# Side-chain replacements in a minibinder against a Tc1-like transposase domain

The target was a bacterial Tc1-like transposase DDE domain-containing protein, and the sequence used may represent a single domain of it.

Target sequence: MVSRYAADIELALTKSPVVISHQFQLTLTSSTTGYIEVLVLFQNGSKLSVFEFLRYSNTAVSREKYRYQFMNSKDQEIFRYDNAPHHKSVSSFPHHKHIENKVYDSIAPSLTEVLKEAECQILGLPLK

The site considered here brought together several parts of the target: the stretch from Thr14 to His22, which ran from a helix through a loop into a strand; the turn around Gln43 and Asn44; and the last helix with its tail, from Lys116 to Lys128. The binder was a helical minibinder of 72 residues.

Starting binder sequence: SFKERLAAYLKHKKPLEELAEKIENAKSLEEKIKALQNSEIYKKTKDKVVKEFLKDLEKFLKEWIEYVKKKN

Structure prediction before any mutation:
Amino acid sequence: MVSRYAADIELALTKSPVVISHQFQLTLTSSTTGYIEVLVLFQNGSKLSVFEFLRYSNTAVSREKYRYQFMNSKDQEIFRYDNAPHHKSVSSFPHHKHIENKVYDSIAPSLTEVLKEAECQILGLPLK
Amino acid sequence: SFKERLAAYLKHKKPLEELAEKIENAKSLEEKIKALQNSEIYKKTKDKVVKEFLKDLEKFLKEWIEYVKKKN
Repeated sequence: MVSRYAADIELALTKSPVVISHQFQLTLTSSTTGYIEVLVLFQNGSKLSVFEFLRYSNTAVSREKYRYQFMNSKDQEIFRYDNAPHHKSVSSFPHHKHIENKVYDSIAPSLTEVLKEAECQILGLPLK
Repeated sequence: SFKERLAAYLKHKKPLEELAEKIENAKSLEEKIKALQNSEIYKKTKDKVVKEFLKDLEKFLKEWIEYVKKKN
């Protein structure tokens, strides 16, 4: 199940119109846990750093922890999504979004949704 | 295959980054598509990897026009 989850992520990256390259690593830490690390390079030199800690079985994959960080070509953070439990004041705790060092409420996004947001930033399109 | 895309990107880095900036800064979807279609790299590149990448980008921008029309 987890290998299919990882393959679906790689497929999404290869279909993106702005992704130039990526580095992808799946590391299994037990029979039911592992993590995914991805670094994505985009056509304008910006990057997306992906971390997901996964708990899985034969029938399901759960993303227990995540961090998605979109950075410009000078490695300055443009936005970040994570569920680290450090911002208890947001109503979406532990899920939150950082934009230029400010913290906001956020629903836990899929990686595909984060990719779409990065695509919109890169192409100057409105976020839907 | 990602090694091939990275190699093509590095070979054409400057014109691709210049194009990306023009697309980002264009004020409408139609202007973004025109910026892509009128670019030297879109019209003249002989690199199949770059051609495919730019055609996929063009498709994405055109599909975005259809998405915006559905919201209206």

All structures and binding effects described here were computed by structure prediction, and none was measured in a laboratory. A script chose the replacements, and each mutant was made from and compared with the working design, the best binder up to that point. The first working design was the starting binder, which could not be placed reliably on the target.

## Phe53Val/Leu61Tyr

Where Phe53Val/Leu61Tyr was made, the binder's predicted affinity slipped. Both positions lay in its fourth helix, where one lost an aromatic ring and the other acquired one. Neither version had a dependable placement on the target, so contacts could not explain the decline. The starting binder was kept.

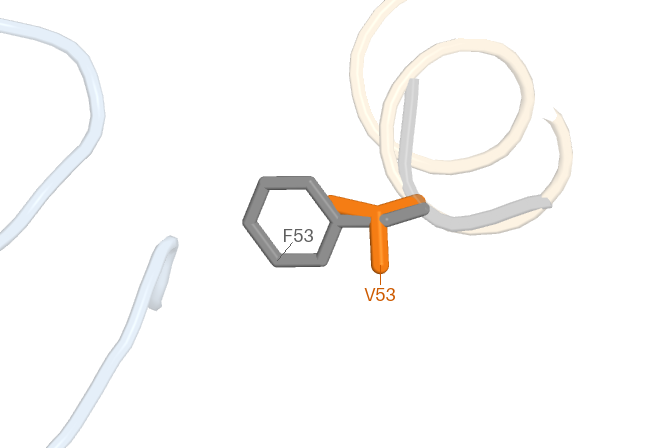
Phe53Val, with the old binder laid onto the new pose, the old side chain gray and the new one orange; target residues, blue in close-ups, were too distant to be drawn. The close-ups each come from a single predicted structure, whose polar contacts are dashed; the text goes by what most predictions agree on, which may be fewer bonds.

## Ala20Val/Phe53Tyr

Ala20Val/Phe53Tyr left the modelled complex about as stable as before. It enlarged a small side chain in the binder's first helix and added a hydroxyl to a ring in the fourth. The binding geometry remained uncertain, and neither replacement was carried forward.

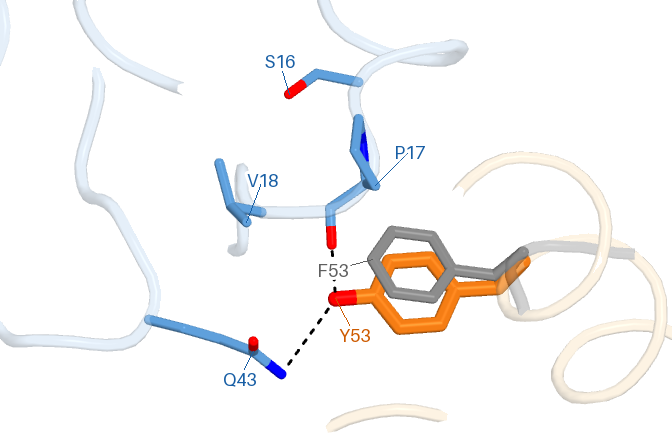
Phe53Tyr with target Ser16, Pro17, Val18 and Gln43, the old binder laid onto the new pose.

## Leu57His

Leu57His was a predicted loss for binding. A hydrophobic side chain in the fourth helix gave way to a more polar ring, but without a trustworthy arrangement for either complex, the loss could not be traced to a contact. Leucine stayed.

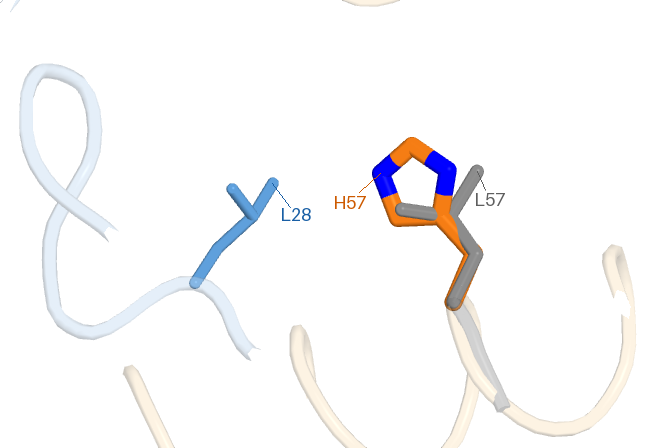
Leu57His with target Leu28, the old binder laid onto the new pose.

## Phe2Gln/Tyr9Phe

With Phe2Gln/Tyr9Phe, predicted affinity climbed. The binder now took a definite position, with both new residues of its first helix against the target's strand. Binder Gln2 rested against target His22 and hydrogen-bonded to both its backbone and its side chain, while binder Phe9 packed against target Ile20.

A glutamine amide offers hydrogen bonds that phenylalanine cannot, and a ring without a hydroxyl suits a hydrophobic neighbour such as isoleucine. Either change could have helped, and their shares could not be separated. Both entered the working design.

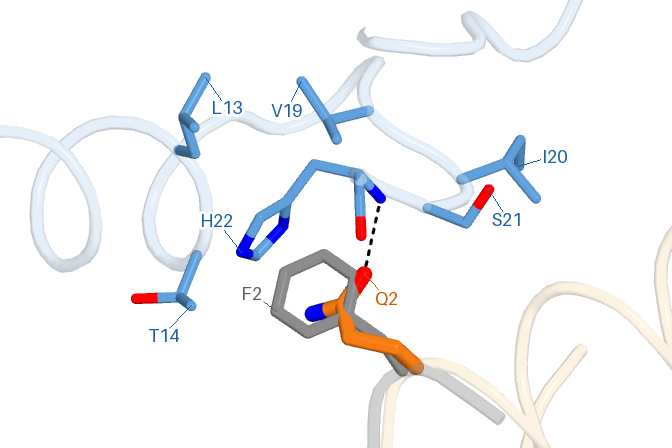
Phe2Gln with target Leu13, Thr14 and Val19 through His22.

## Gln2Tyr/Ala20Gln

Gln2Tyr/Ala20Gln greatly destabilized the predicted complex, and the binder no longer had a reliable placement. Tyrosine removed the amide that had bonded to target His22, while glutamine put a long side chain where binder Ala20 had fitted against target Asn44. Lost hydrogen bonds, crowding or both may have been responsible. The pair was discarded.

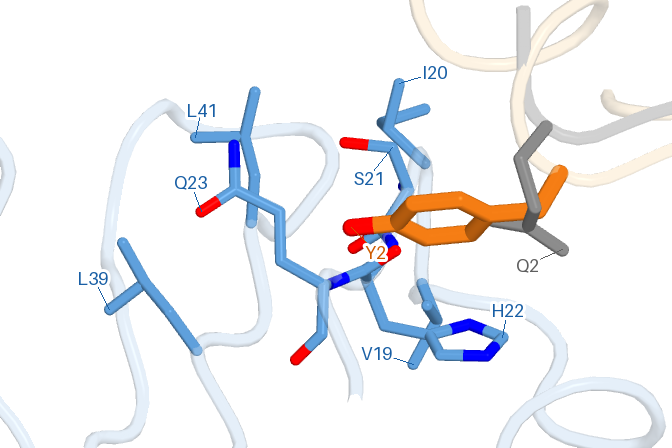
Gln2Tyr laid onto the earlier pose, with target Val19 through Gln23, Leu39 and Leu41.

## Arg5Phe/Phe53Leu

Arg5Phe/Phe53Leu was a large loss for predicted binding. In the working design, binder Arg5 had hydrogen-bonded to the backbone of target Val19 and lain against Ile20, while binder Phe53 had covered target Pro17, Val18, Ile20 and Gln43. The mutant could not be positioned with confidence. It had given up both a hydrogen-bond donor and a broad packing surface, so neither replacement could be blamed alone, and neither was kept.

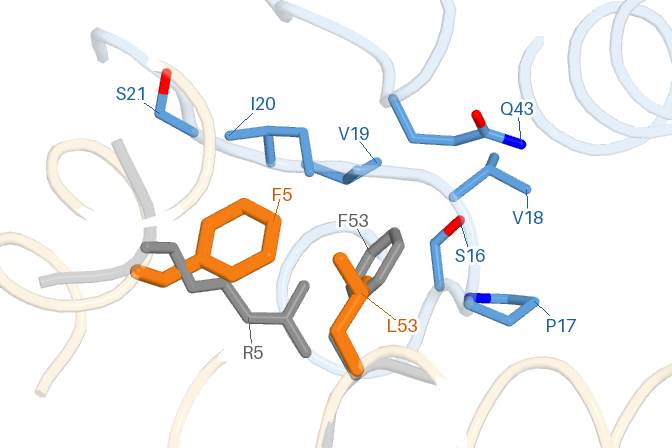
Arg5Phe/Phe53Leu laid onto the earlier pose, with target Ser16 through Ser21 and Gln43.

## Phe60Tyr

Where Phe60Tyr was made, computed affinity climbed sharply. This fourth-helix ring lay against target Pro17 and Leu123 both before and after, and elsewhere binder Glu17 gained a contact with target Asn44. Those modest differences did not explain so large a gain. One possibility is that the hydroxyl suited polar surroundings at the ring's tip while the ring preserved the hydrophobic packing. Tyr60 joined the working design.

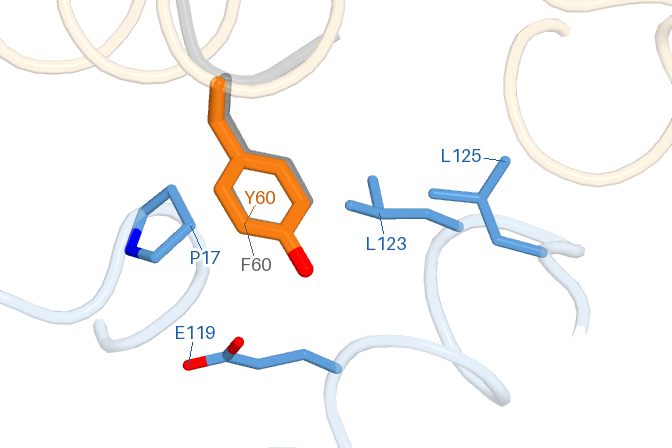
Phe60Tyr with target Pro17, Glu119, Leu123 and Leu125.

## Arg5Phe/Tyr60Leu

Arg5Phe/Tyr60Leu severely destabilized the modelled complex, leaving its geometry unresolved. Phenylalanine could not reproduce the hydrogen bonds from binder Arg5 to the backbone of target Val19 and Ile20. Leucine had less reach than the tyrosine that had spanned target Pro17 and Leu123. Either deficit could have mattered, and the working design stood.

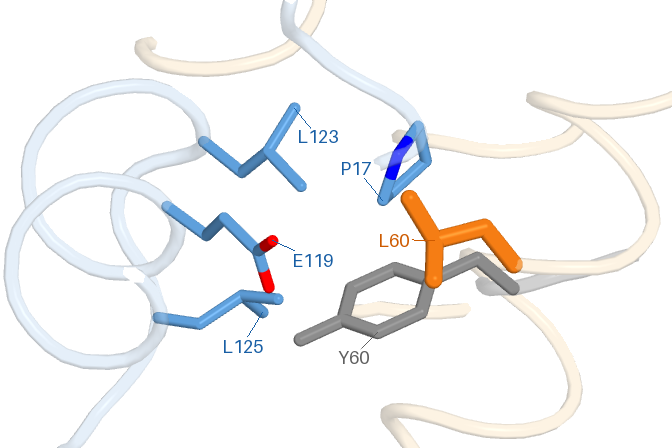
Tyr60Leu laid onto the earlier pose, with target Pro17, Glu119, Leu123 and Leu125.

## Tyr67Trp

Tyr67Trp was a predicted gain for binding. Near the end of the binder's fourth helix, the old and new rings both leaned on target Lys128. Lysine has a long hydrocarbon stem beneath its charge, and the larger indole may have offered it a better surface, although no new partner appeared. Trp67 was carried forward.

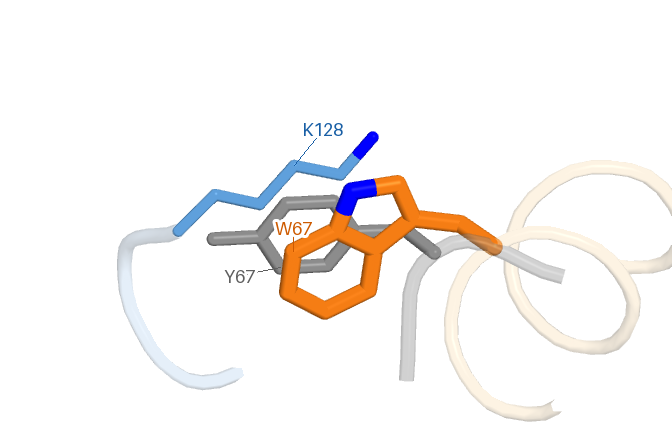
Tyr67Trp beside target Lys128.

## Glu17Phe

With Glu17Phe, expected affinity slipped. Glutamate in the first helix had touched only target Asn44, whereas phenylalanine spread across Gln43, Asn44 and Gly45. Binder Phe9 also reached target Gln43, and binder Trp64 reached target Cys120.

However, binder Arg5 lost its hydrogen bond to the backbone of target Ile20, and binder Ala20 and Glu24 lost contact with target Gln43 and Ile122, respectively. The ring may have shifted the helix, buying local contact at the expense of the wider fit. It was not retained.

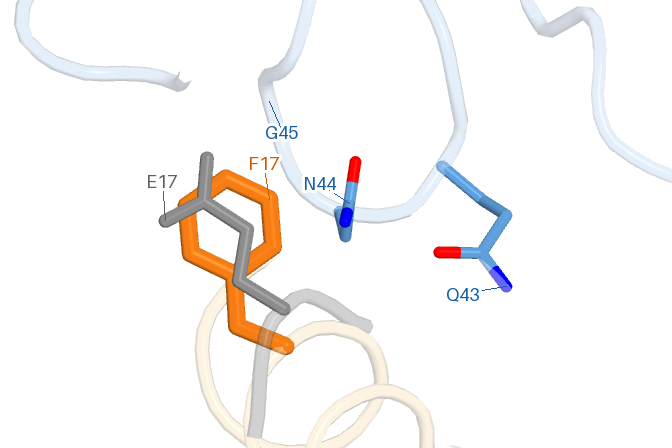
Glu17Phe with target Gln43, Asn44 and Gly45.

## Glu17Phe/Asp56Lys

Glu17Phe/Asp56Lys left the predicted stability of the complex essentially unchanged. Binder Phe17 again covered the target's turn. In the fourth helix, Asp56 had only grazed target Pro17, but lysine hydrogen-bonded to the backbone of target Thr14, Lys15 and Ser16 and lay against Lys15 and Pro17. Target Gln43 gained binder Phe9 as a partner and lost Ala20, while binder Leu6 left target Ser21.

Because Glu17Phe alone had been unfavourable, the lysine appeared to offset its cost. The working design was not changed.

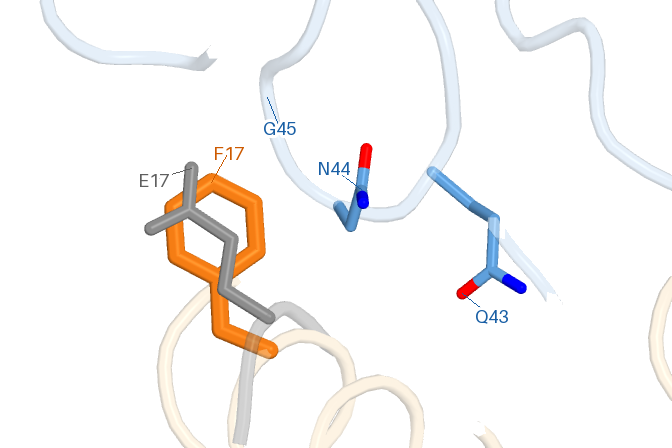
Glu17Phe in the double mutant, with target Gln43, Asn44 and Gly45.

## Glu24Lys/Asp56Lys

Glu24Lys/Asp56Lys was a gain for computed binding. Binder Lys56 packed against target Pro17 and hydrogen-bonded to the backbone of Thr14 and Ser16. A long side chain ending in an amine can reach and donate to backbone carbonyls, which a short, negative aspartate cannot.

Binder position 24, in the first helix, touched target Ile122 and Leu123 with either charge. The contacts and the preceding mutant pointed to Lys56 as a contributor, but the effect of Lys24 was not isolated. Both entered the working design.

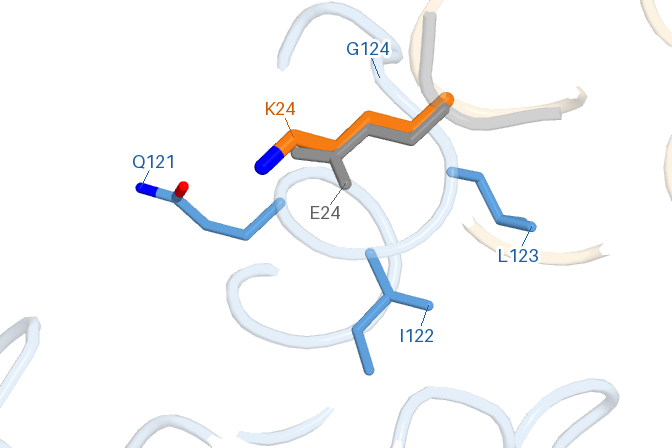
Glu24Lys with target Gln121, Ile122, Leu123 and Gly124.

## Glu66Ala

Where Glu66Ala was made, predicted affinity was roughly preserved. Neither side chain at this fourth-helix position made lasting contact with the target, which probably explained the tolerance. Binder Lys56 lost its hydrogen bond to the backbone of target Ser16 without evident cost. The working design kept Glu66.

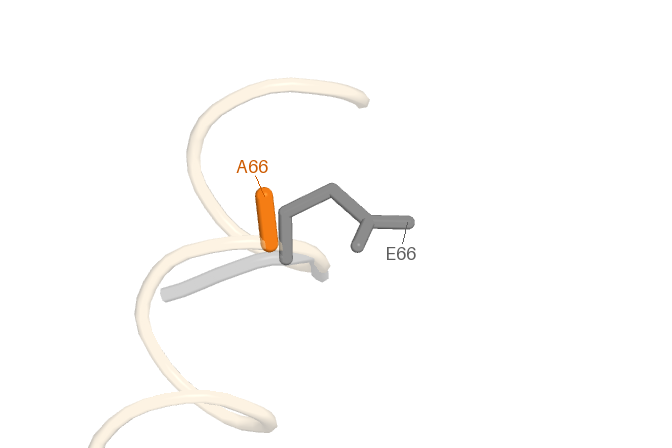
Glu66Ala, with no target residue near enough to be drawn.

## Ala20Val

Ala20Val strongly destabilized the predicted complex. Alanine had nestled against target Gln43 and Asn44, but valine touched only Gln43. The hydrogen bond between the backbone of binder Leu16 and target Gln43 disappeared, as did the packing of binder Glu17 against target Asn44 and of binder Arg5 against target Ile20.

New contacts from binder Gln2 to target Ser21, and from binder Tyr60 to target Glu119 and Leu125, did not compensate. The branched valine probably wedged the helix away from the turn. Its earlier neutral showing alongside Phe53Tyr had come in a binder with no settled interface to disturb. Alanine was kept.

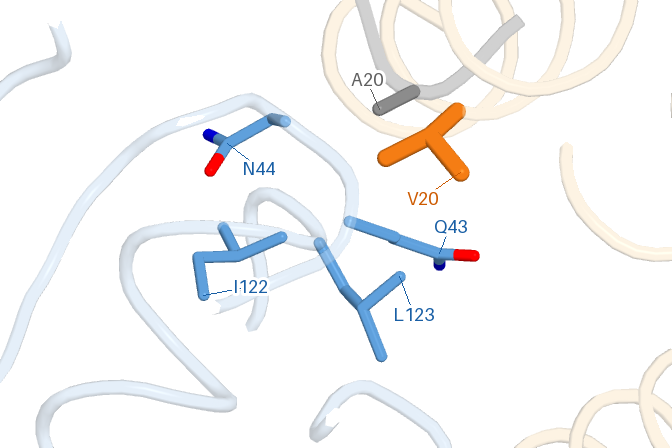
Ala20Val with target Gln43, Asn44, Ile122 and Leu123.

## Gln2Asn/Glu17Ala

Gln2Asn/Glu17Ala was a loss for modelled binding. Binder Asn2 touched target Ser21 and His22 and kept the hydrogen bond to the His22 backbone, but the shorter amide no longer bonded to the histidine side chain. Binder Ala17 merely brushed target Gln43 and Asn44, where glutamate had packed against Asn44. Either shortening could have loosened the first helix's hold, and both were dropped.

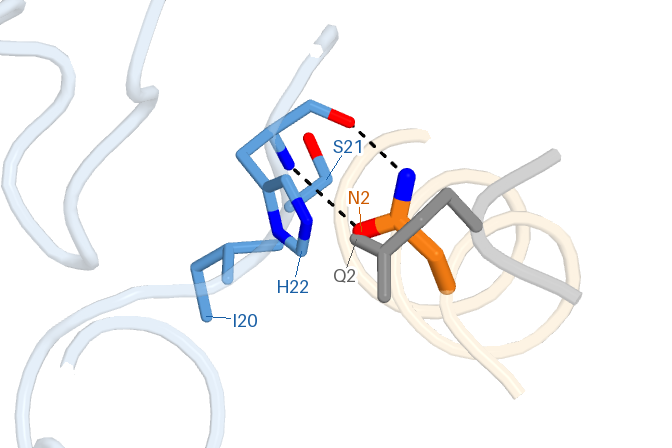
Gln2Asn with target Ile20, Ser21 and His22.

## Phe9Ile/Phe53Gly

With Phe9Ile/Phe53Gly, predicted affinity fell steeply. Binder Ile9 still met target Ile20, now joined by binder Leu6, but glycine kept none of the contacts that binder Phe53 had made with target Pro17, Val18 and Gln43. Target Gln43 also lost its hydrogen bond to binder Leu16 and its packing with binder Ala20.

Glycine leaves a gap and tends to weaken helices, making it the likelier cause, although the pair did not establish that. The working design retained both rings.

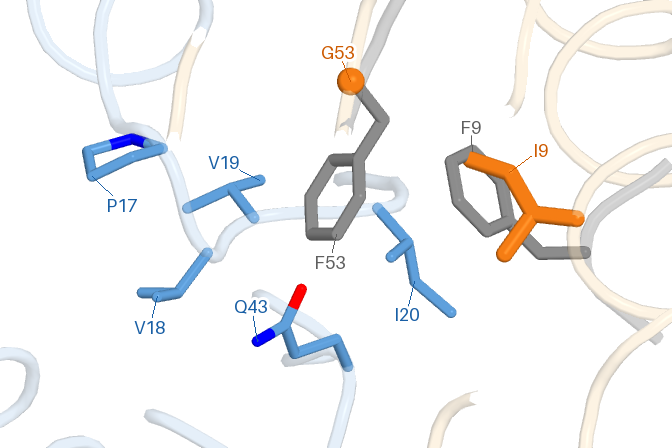
Phe9Ile/Phe53Gly with target Pro17 through Ile20 and Gln43.

## Arg5Ile

Arg5Ile destabilized the computed complex. Isoleucine preserved the packing against target Ile20 but could not make arginine's hydrogen bonds to the backbone of Val19 and Ile20. Farther along the helix, binder Leu16 and Glu17 lost their links to target Gln43 and Asn44. Binder Gln2 gained contact with target Ser21, and binder Lys56 bonded to the backbone of target Lys15, without making up the difference. This single replacement suggested that arginine's polar tip mattered, and Arg5 stayed.

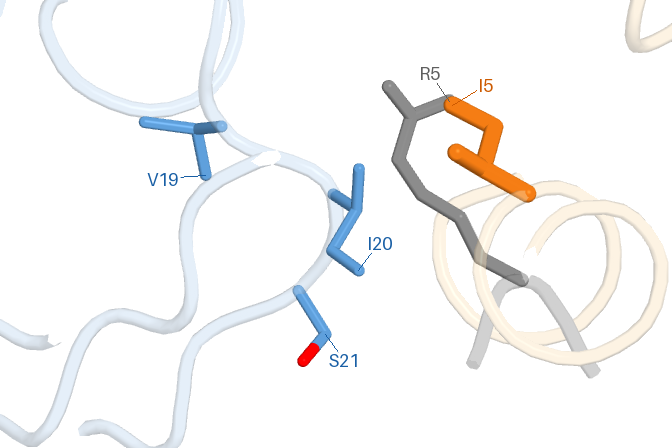
Arg5Ile with target Val19, Ile20 and Ser21.

## Ala20Gln/Lys56Arg

Ala20Gln/Lys56Arg was a large predicted loss for binding. Binder Gln20 looked well connected: it kept alanine's partners, added target Ile122, and hydrogen-bonded to target Gln43 and the Ile122 backbone. Binder Arg56 kept the bonds to target Thr14 and Ser16 but left Pro17. Binder Gln2 and Leu6 picked up target Ser21 and Ile20, respectively.

Meanwhile, binder Arg5 lost its bond to target Val19, and binder Leu16 and Glu17 again parted from the target's turn. The resemblance to Ala20Val suggested crowding at position 20, though arginine may have contributed. Neither replacement was kept.

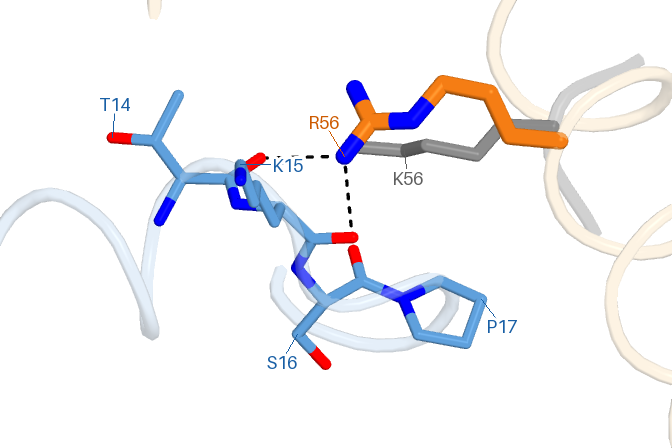
Lys56Arg with target Thr14, Lys15, Ser16 and Pro17.

## Arg5Trp/Lys32Ser

Where Arg5Trp/Lys32Ser was made, expected affinity dropped sharply, and no dependable binding geometry remained. Tryptophan was probably a poor substitute for the arginine that had bonded to the backbone of target Val19 and Ile20. In the binder's second helix, Lys32 had bonded to the backbone of target Leu123 and Gly124 and lain against Leu125, a reach that serine likely lacked. The separate costs were unknown, and the mutant was set aside.

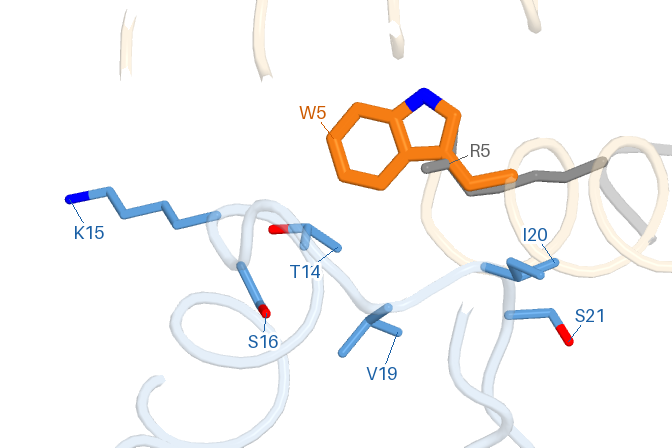
Arg5Trp laid onto the earlier pose, with target Thr14 through Ser16 and Val19 through Ser21.

## What this target wanted from a binder

The best design overall carried Phe2Gln/Tyr9Phe/Glu24Lys/Asp56Lys/Phe60Tyr/Tyr67Trp. It was predicted to bind far better than the starting binder, with a confidently modelled interface.

Final binder sequence: SQKERLAAFLKHKKPLEELAEKIKNAKSLEEKIKALQNSEIYKKTKDKVVKEFLKKLEKYLKEWIEWVKKKN

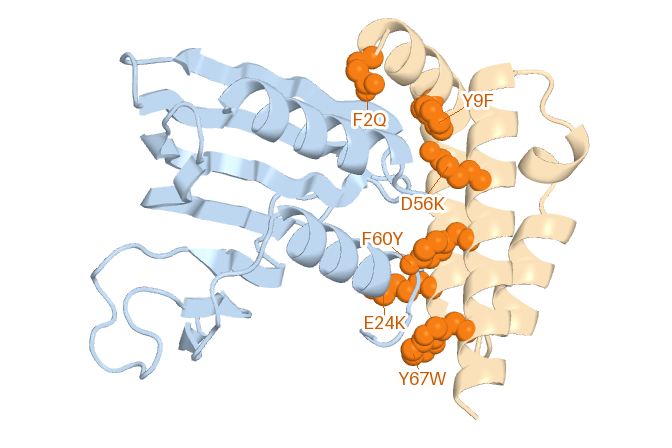
The final complex, with the target pale blue, the binder pale orange and the side chains that differed from the start as orange spheres.

The predictions favoured long polar side chains able to reach the target's backbone. Binder Gln2 served target His22, Arg5 served target Val19 and Ile20, Lys56 served target Thr14 and Ser16, and Lys32 served target Leu123 and Gly124.

They also favoured aromatic packing. Binder Phe9 met target Ile20, and binder Phe53 covered target Pro17, Val18 and Gln43. Binder Tyr60 bridged target Pro17 and Leu123, and in the final model it hydrogen-bonded to target Glu119, a possible reason for its advantage over phenylalanine. Along the target's tail, binder Trp64 lay against Leu125, Pro126 and Lys128, and tryptophan was preferred to tyrosine at binder position 67. Binder Lys24 added packing against target Ile122 and Leu123, as did binder Leu29 against target Leu125.

At the target's Gln43 and Asn44 turn, the predictions favoured a close approach, with a small alanine at binder position 20, glutamate at 17 and the Leu16 backbone within hydrogen-bonding reach. They disfavoured larger residues at 20, phenylalanine at 17, hydrophobic substitutes for Arg5, and combinations that removed the ring at 53 or 60. Added contacts generally did not pay when they came at the cost of established backbone hydrogen bonds.